# Minibinder mutations against RuvX

The target is the Holliday junction resolvase RuvX from Acidiferrobacter.

Target sequence: MNTQTYLGFDYGTKSIGVAVGRLASARAEGAGCVAGLKSGPDWDAISRLVQLWQPQGLVVGLPRNMDGTDNAMTALSLRFGRRLDGRYHLPVYWVDERLTTVAVREHVRDTGARKTRRKAMLDTLAAVAILQAFFDEPQQRTRWQEQGKAG

Starting binder sequence: SLLSFDEQHKLARMIFFGAMRGVAESLNNRDDDEDAEKVEDELLQLAREVQEAYVEITDKIKADEAAAQ

Modelled complex:
């Protein structure tokens, strides 16, 4: 009961950043990344995290353009959270990443393998920020949960 | 006059997420040179330290708020 643990996710098609934290301490910590497979998220890996941490709820970042308009990742993150709900039957919260975002525009440089380590780090930091925002604003949780159901 | 507890929380959040964004921007903009992995590790350590400080500050604000009620 007092082990109210939450997992936070920064969804991406290539990689999903993960954070974990307990409501009592209100401290989010990085928990690694989950691969984005061609078939979709690595659900076996996500299931292992859910089994390991036994969370009471799942938190997903909801990316939008800074002007508030949706981008391609908005719909994907909404869907990812609905798939989490359908698979695990836990409350899901979509936190607006604009207020918490560590996401940055990709700098001009070569694409490809060079991004792998940095992307994992950025995704993990983003997941930490998302979960920390969830802990910081308990009054927003109903709105965040309802936000994803409208889709 | 002193900031309200709500204002203190909002300022602390702005500072925390701004610093975390700064770390993310530094990671994203770093050139790929022979020291890149070491610098990336130092930036991640800084992010951990920023978050630890944030949690401590937030705990203090909550304690002060409780004592004032």
């Amino acid at each position: 009961m007092n082990t109210q643990t939450y997992l936070g996710f920064d969804y991406g098609t290539k990689s999903i950043g993960v954070a974990v934290g307990r409501l009592a301490s209100a401290r989010a910590e990085g928990a690694g990344c989950v691969a984005g497979l061609k078939s979709g998220p690595d659900w076996d890996a996500i299931s292992r995290l859910v089994q390991l941490w036994q969370p009471q709820g799942l938190v997903v970042g909801l990316p939008r353009n800074m002007d508030g308009t949706d981008n391609a990742m908005t719909a994907l993150s909404l869907r990812f959270g609905r798939r989490l709900d359908g698979r695990y039957h836990l409350p899901v919260y979509w936190v607006d990443e604009r207020l918490t975002t560590v996401a940055v525009r990709e700098h001009v440089r070569d694409t490809g393998a060079r991004k792998t380590r940095r992307k994992a780090m950025l995704d993990t930091l983003a997941a930490v920020a998302i979960l920390q925002a969830f802990f910081d604003e308990p009054q927003q949780r109903t709105r965040w949960q309802e936000q994803g159901k409208a889709g | 006059s002193l900031l309200s507890f709500d204002e203190q929380h909002k300022l602390a959040r702005m500072i925390f997420f701004g610093a975390m964004r700064g770390v993310a921007e530094s990671l994203n903009n770093r050139d790929d040179d022979e020291d890149a992995e070491k610098v990336e590790d130092e930036l991640l350590q800084l992010a951990r330290e920023v978050q630890e400080a944030y949690v401590e500050i937030t705990d203090k604000i909550k304690a002060d708020e409780a004592a004032a009620q």

Every structure and binding outcome here is a prediction from a modelled interface, not a measurement.

## Leu27Tyr + Asn29Ile

Does Leu27Tyr + Asn29Ile give the target a stronger partner than the starting binder? No, a far weaker one is predicted. In binder helix 1, Leu27 rests against target Met121 and Leu122, while Asn29 only grazes target His107. The mutant cannot be placed reliably. Tyrosine may be too bulky for that hydrophobic patch, but neither mutation is tested alone.

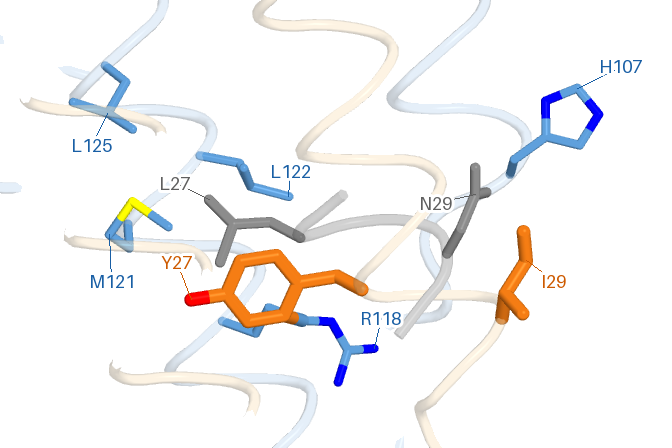
Leu27Tyr + Asn29Ile, with old side chains gray, new ones orange and target residues, including His107, Met121 and Leu122, blue. Only one of the repeated predictions is pictured each time, with dashes for its possible hydrogen bonds; the text counts only contacts that most of the models share.

## Lys62Met

How does Lys62Met affect the bound state? The modelled complex is greatly destabilised. Binder Lys62 only brushes target Ala26, yet with methionine no dependable binding arrangement emerges. So faint a contact does not explain the loss.

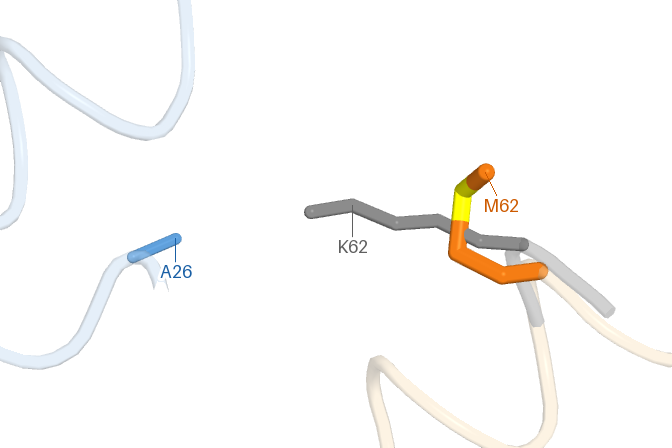
Lys62Met near target Ala26, with the mutant overlaid on the earlier design's pose.

## Thr58Arg

Does the Thr58Arg mutant gain or lose affinity? It gains a great deal of predicted affinity and becomes the running best. Thr58, in binder helix 2, has no lasting contact with the target. Arginine hydrogen-bonds to the backbone of target Ser25 and Ala26, lies against Ala26 and forms a salt bridge with target Asp136. Its length and positive charge probably let it reach partners that threonine cannot.

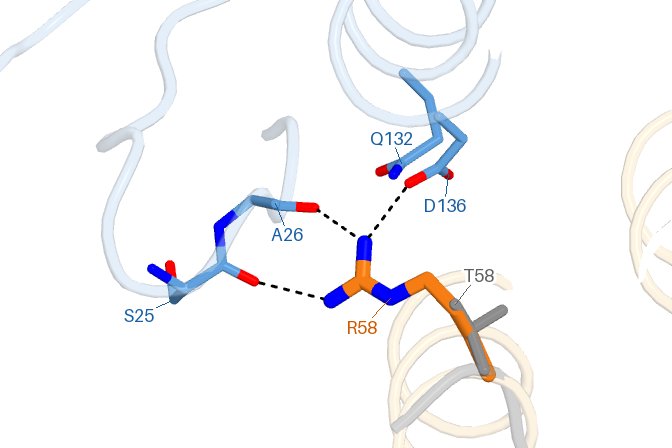
Thr58Arg with target Ser25, Ala26, Gln132 and Asp136.

## Val55Gln

Is there any binding benefit from Val55Gln? None; it is a predicted liability. Val55, in binder helix 2, leans on target Arg27. Glutamine keeps that contact and adds hydrogen bonds to target Arg27 and Gln132, while binder Glu37 loses its salt bridge to target Arg117. The new bonds may not repay that loss and the cost of stripping water from the amide.

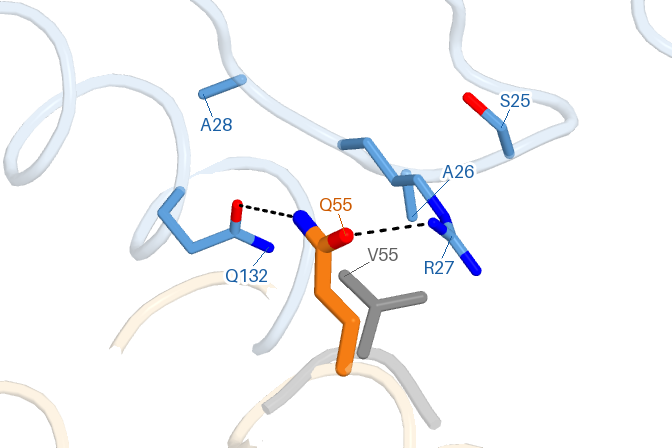
Val55Gln beside target Arg27 and Gln132.

## Asp41Thr

Asp41Thr: keep or toss? Either, since predicted binding is about the same; the running best retains Asp41. This helix 2 aspartate forms a salt bridge with target Arg117, whereas threonine finds no regular partner. The bridge seems dispensable, perhaps because binder Glu40 also pairs with that arginine.

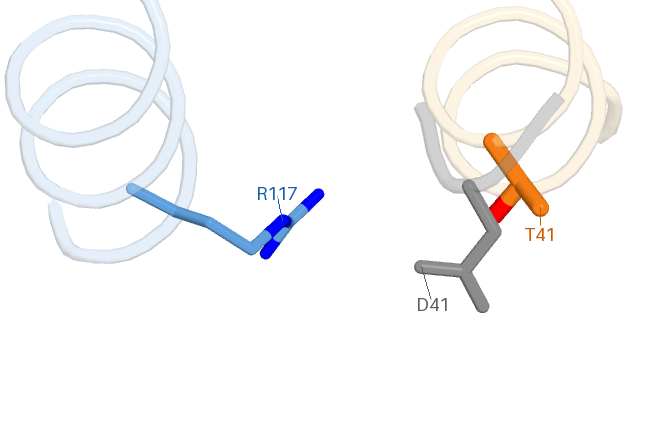
Asp41Thr beside target Arg117.

## Phe17Tyr + Glu25Ile

Which way does Phe17Tyr + Glu25Ile shift affinity? Neither way appreciably, by prediction, and the pair is not carried forward. In binder helix 1, Phe17 sits against target Thr100, Ala129 and Ala133. Tyrosine keeps the first two contacts and hydrogen-bonds to the Ala133 backbone. Binder Ile25 settles against target Val104, which Glu25 only skims. The aromatic ring plausibly does much the same job in both designs.

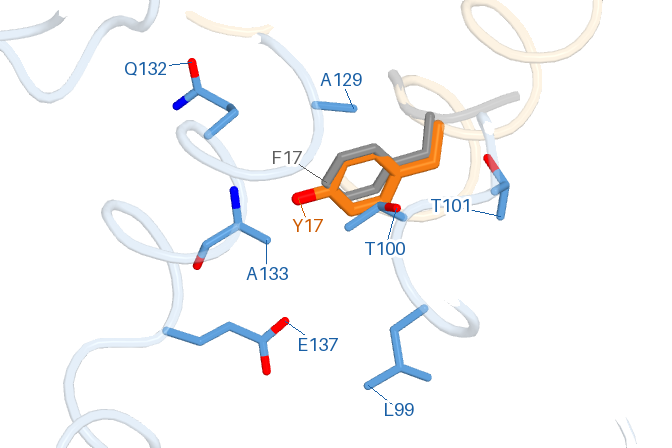
Phe17Tyr among target Thr100, Ala129 and Ala133.

## Leu44Met

Does Leu44Met give the target a stronger partner than the running best? Yes, a stronger one is predicted, and the mutation is carried forward. Both side chains reach from binder helix 2 to target Met121 and Leu125, but flexible methionine may fit this hydrophobic surface more closely. Contacts with target Arg118 also shift, away from binder Leu27 and toward Arg30 and Asp31.

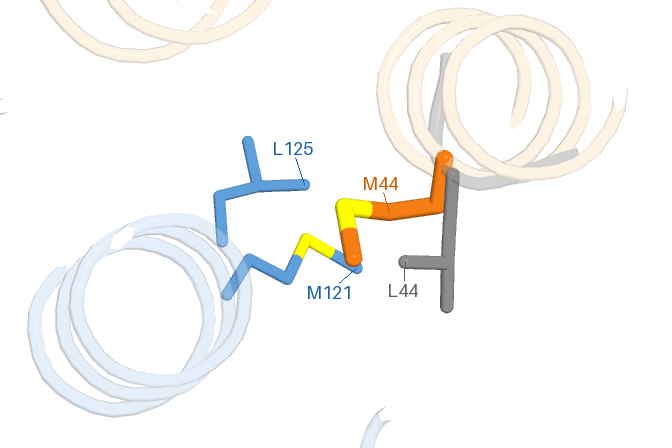
Leu44Met with target Met121 and Leu125.

## Val55Gly

What is the impact of Val55Gly on the bound state? Its computed stability is essentially unaltered, so Val55 stays. Glycine trades valine's packing against target Arg27 for a backbone hydrogen bond to it. Binder Asp59 gains a salt bridge to the same arginine, while binder Gln51 loses its hydrogen bonds to target Ala28 and Gln132. These changes may cancel out.

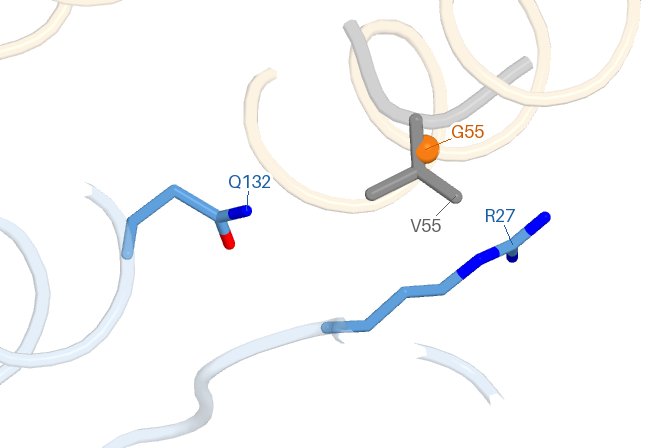
Val55Gly with target Arg27 and Gln132.

## Ala24Met

Does the Ala24Met mutant gain or lose affinity? Neither; predicted affinity is conserved, and Ala24 stays. From binder helix 1, alanine lightly touches target Val102, Val104, Leu122 and Leu125. Methionine nestles against all of these and target Ala126, but the cost of ordering a long side chain may offset the added packing.

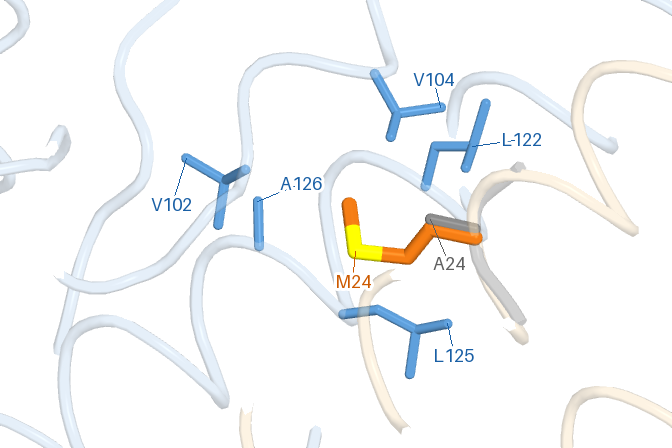
Ala24Met among target Val102, Val104, Leu122, Leu125 and Ala126.

## Ala24Leu + Tyr54Lys

Does Ala24Leu + Tyr54Lys bring any binding benefit? None; it is predicted to be a severe liability. Tyr54, in binder helix 2, lies against target Gln132 and Asp136 and hydrogen-bonds to the latter, while binder Ala24 makes only glancing contacts. The mutant's placement is too uncertain to read new contacts. Losing the ring is a plausible cause, though leucine may contribute.

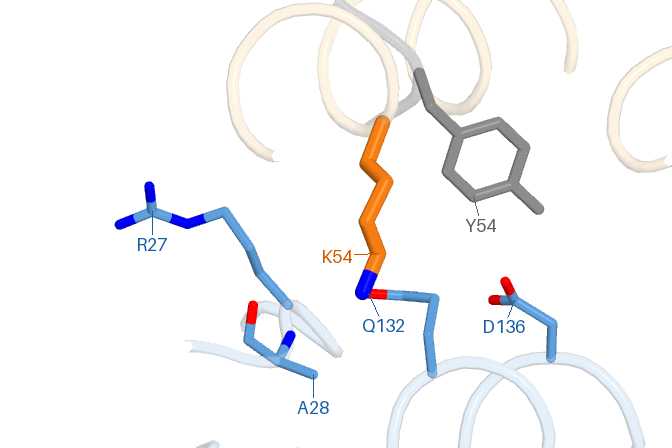
Tyr54Lys near target Gln132 and Asp136, with the mutant superimposed on the earlier design's pose.

## Ala24Gln

Ala24Gln: keep or toss? Toss; predicted binding worsens. Where alanine hardly reaches, glutamine presses on target Leu122 and Leu125 and hydrogen-bonds to the Leu122 backbone. However, binder Arg21 loses its hydrogen bond to target Thr101, and binder Glu25 and Asn28 lose their packing with target Val104. Since methionine is tolerated, polarity in a hydrophobic patch is a likelier problem than size.

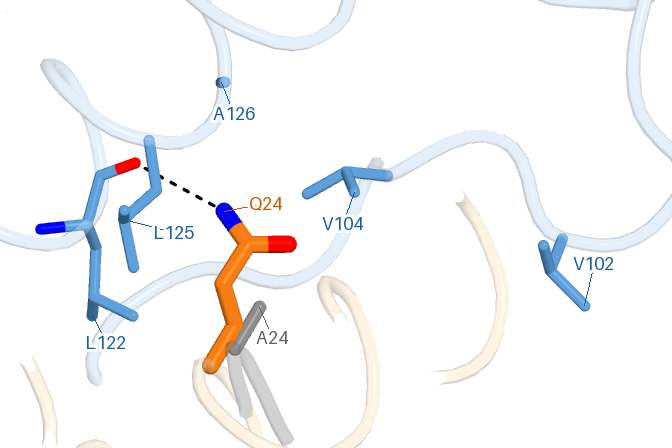
Ala24Gln among target Val104, Leu122 and Leu125.

## Arg30Val + Gln51Thr

In which direction does Arg30Val + Gln51Thr move affinity? Upward, by prediction, making this mutant the running best. In the binder's loop, valine keeps Arg30's backbone hydrogen bond to target Arg118 but not its packing. Binder Asp32 switches its salt bridge from target Arg114 to Arg118. In helix 2, threonine gives up Gln51's hydrogen bonds to target Ala28 and Gln132, leaving only faint contacts. Removing a positive charge beside target Arg118 may help, but neither mutation can be credited separately.

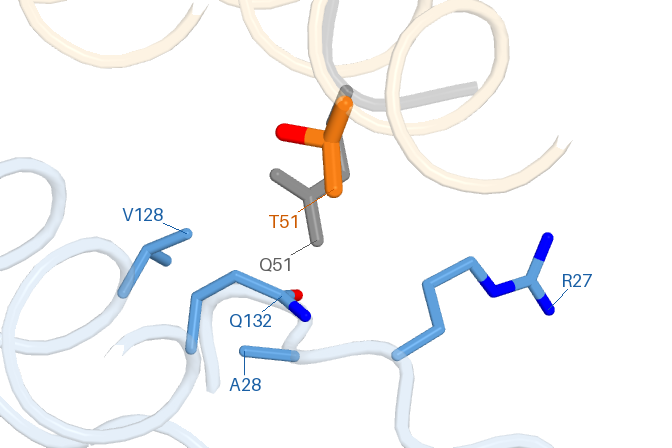
Gln51Thr with target Arg27, Ala28, Val128 and Gln132.

## Asn28Gln

Does Asn28Gln make the binder a stronger partner? No, an equivalent one is predicted, so Asn28 stays. In the running best, this helix 1 asparagine hydrogen-bonds to target His107 and Arg114. The longer glutamine instead rests on target Leu122, apparently an even exchange.

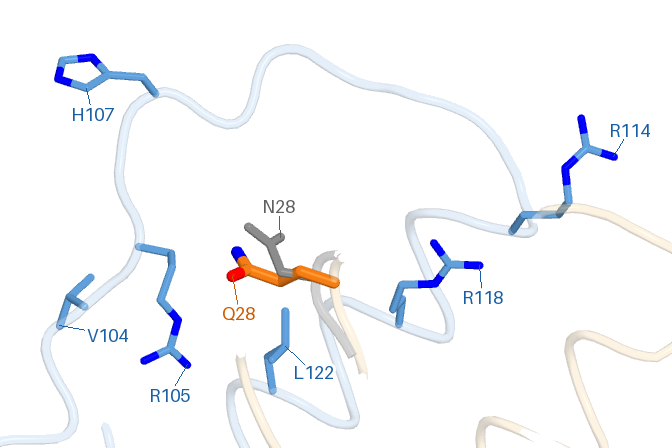
Asn28Gln with target His107, Arg114 and Leu122.

## Glu25Asp

How would you characterise the effect of Glu25Asp on the bound state? The modelled complex is about as stable as before, and Glu25 stays. Neither acidic side chain holds a consistent target contact from this spot in binder helix 1, so shortening it probably matters little.

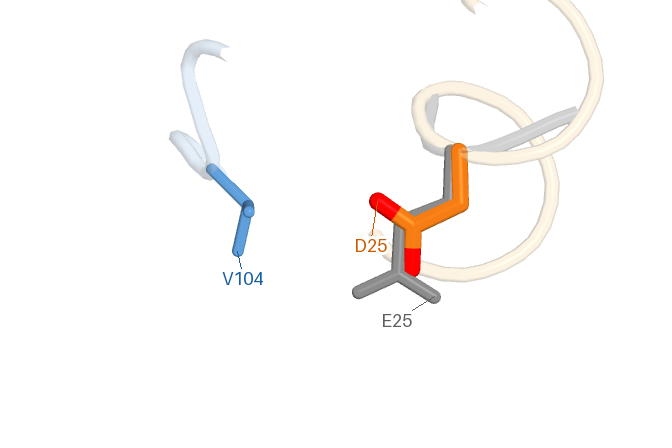
Glu25Asp near target Val104.

## Tyr54Ala

Does the Tyr54Ala mutant gain or lose affinity? It loses predicted affinity heavily, and no trustworthy model of the complex results. Alanine has neither the ring that lies against target Gln132 and Asp136 nor the hydroxyl that bonds to Asp136. Made alone, this mutation points to binder Tyr54 as an anchor.

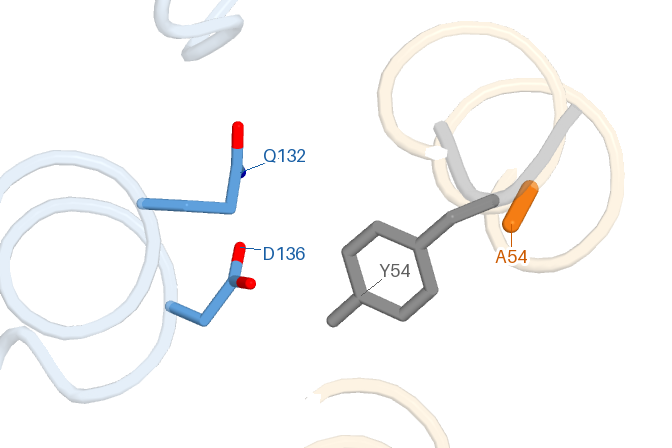
Tyr54Ala near target Gln132 and Asp136, with the mutant overlaid on the earlier design's pose.

## Tyr54Asn + Arg58Tyr

Which way does Tyr54Asn + Arg58Tyr shift affinity? Downward; a steep drop is predicted, and the binding geometry is uncertain. Binder Tyr54 and Arg58 both engage target Asp136. Asparagine is probably too short to stand in for the ring, and tyrosine cannot supply arginine's salt bridge, though each mutation's share of the loss is unknown.

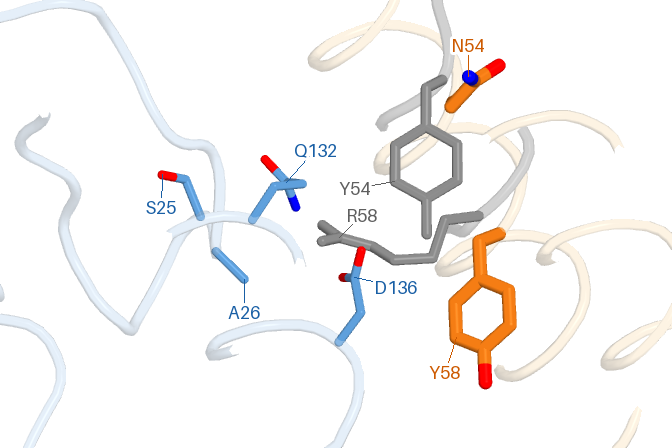
Tyr54Asn + Arg58Tyr near target Ser25, Ala26, Gln132 and Asp136, with the mutant set on the earlier design's pose.

## The best design

The overall best carries Arg30Val + Leu44Met + Gln51Thr + Thr58Arg and is predicted to bind far better than the starting binder.

Final binder sequence: SLLSFDEQHKLARMIFFGAMRGVAESLNNVDDDEDAEKVEDELMQLAREVTEAYVEIRDKIKADEAAAQ

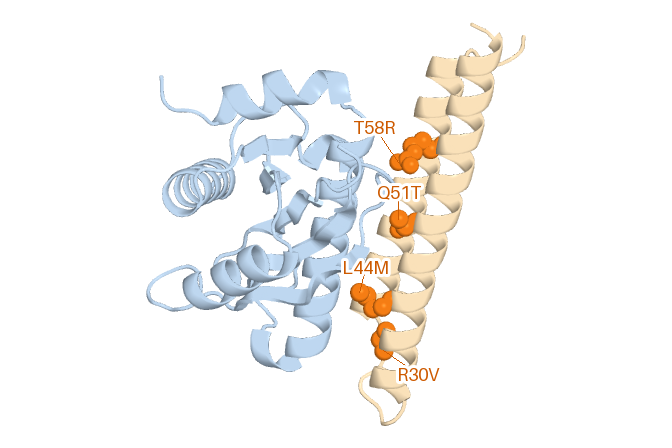
The final complex, with the target pale blue, the binder pale orange and side chains that differ from the start as orange spheres.

## What RuvX wants from a binder

The predictions favour tyrosine at binder position 54 and arginine at 58, both engaging target Asp136. They also favour hydrophobic side chains along target Met121, Leu122 and Leu125: leucine at binder position 27, and methionine over leucine at 44. An aromatic ring at binder position 17 covers target Thr100 and Ala129.

Acidic binder residues, notably Asp32 and Glu40, complement target Lys115, Arg117 and Arg118, while binder Arg13 pairs with target Glu137. Binder Val30 and Thr51 are favoured as a pair, and positions 25, 28 and 41 tolerate the mutations tried.

The predictions argue against removing binder Tyr54, placing glutamine at 24 or 55, and making Lys62Met or Leu27Tyr + Asn29Ile. Extra packing or hydrogen bonds alone do not ensure better predicted binding.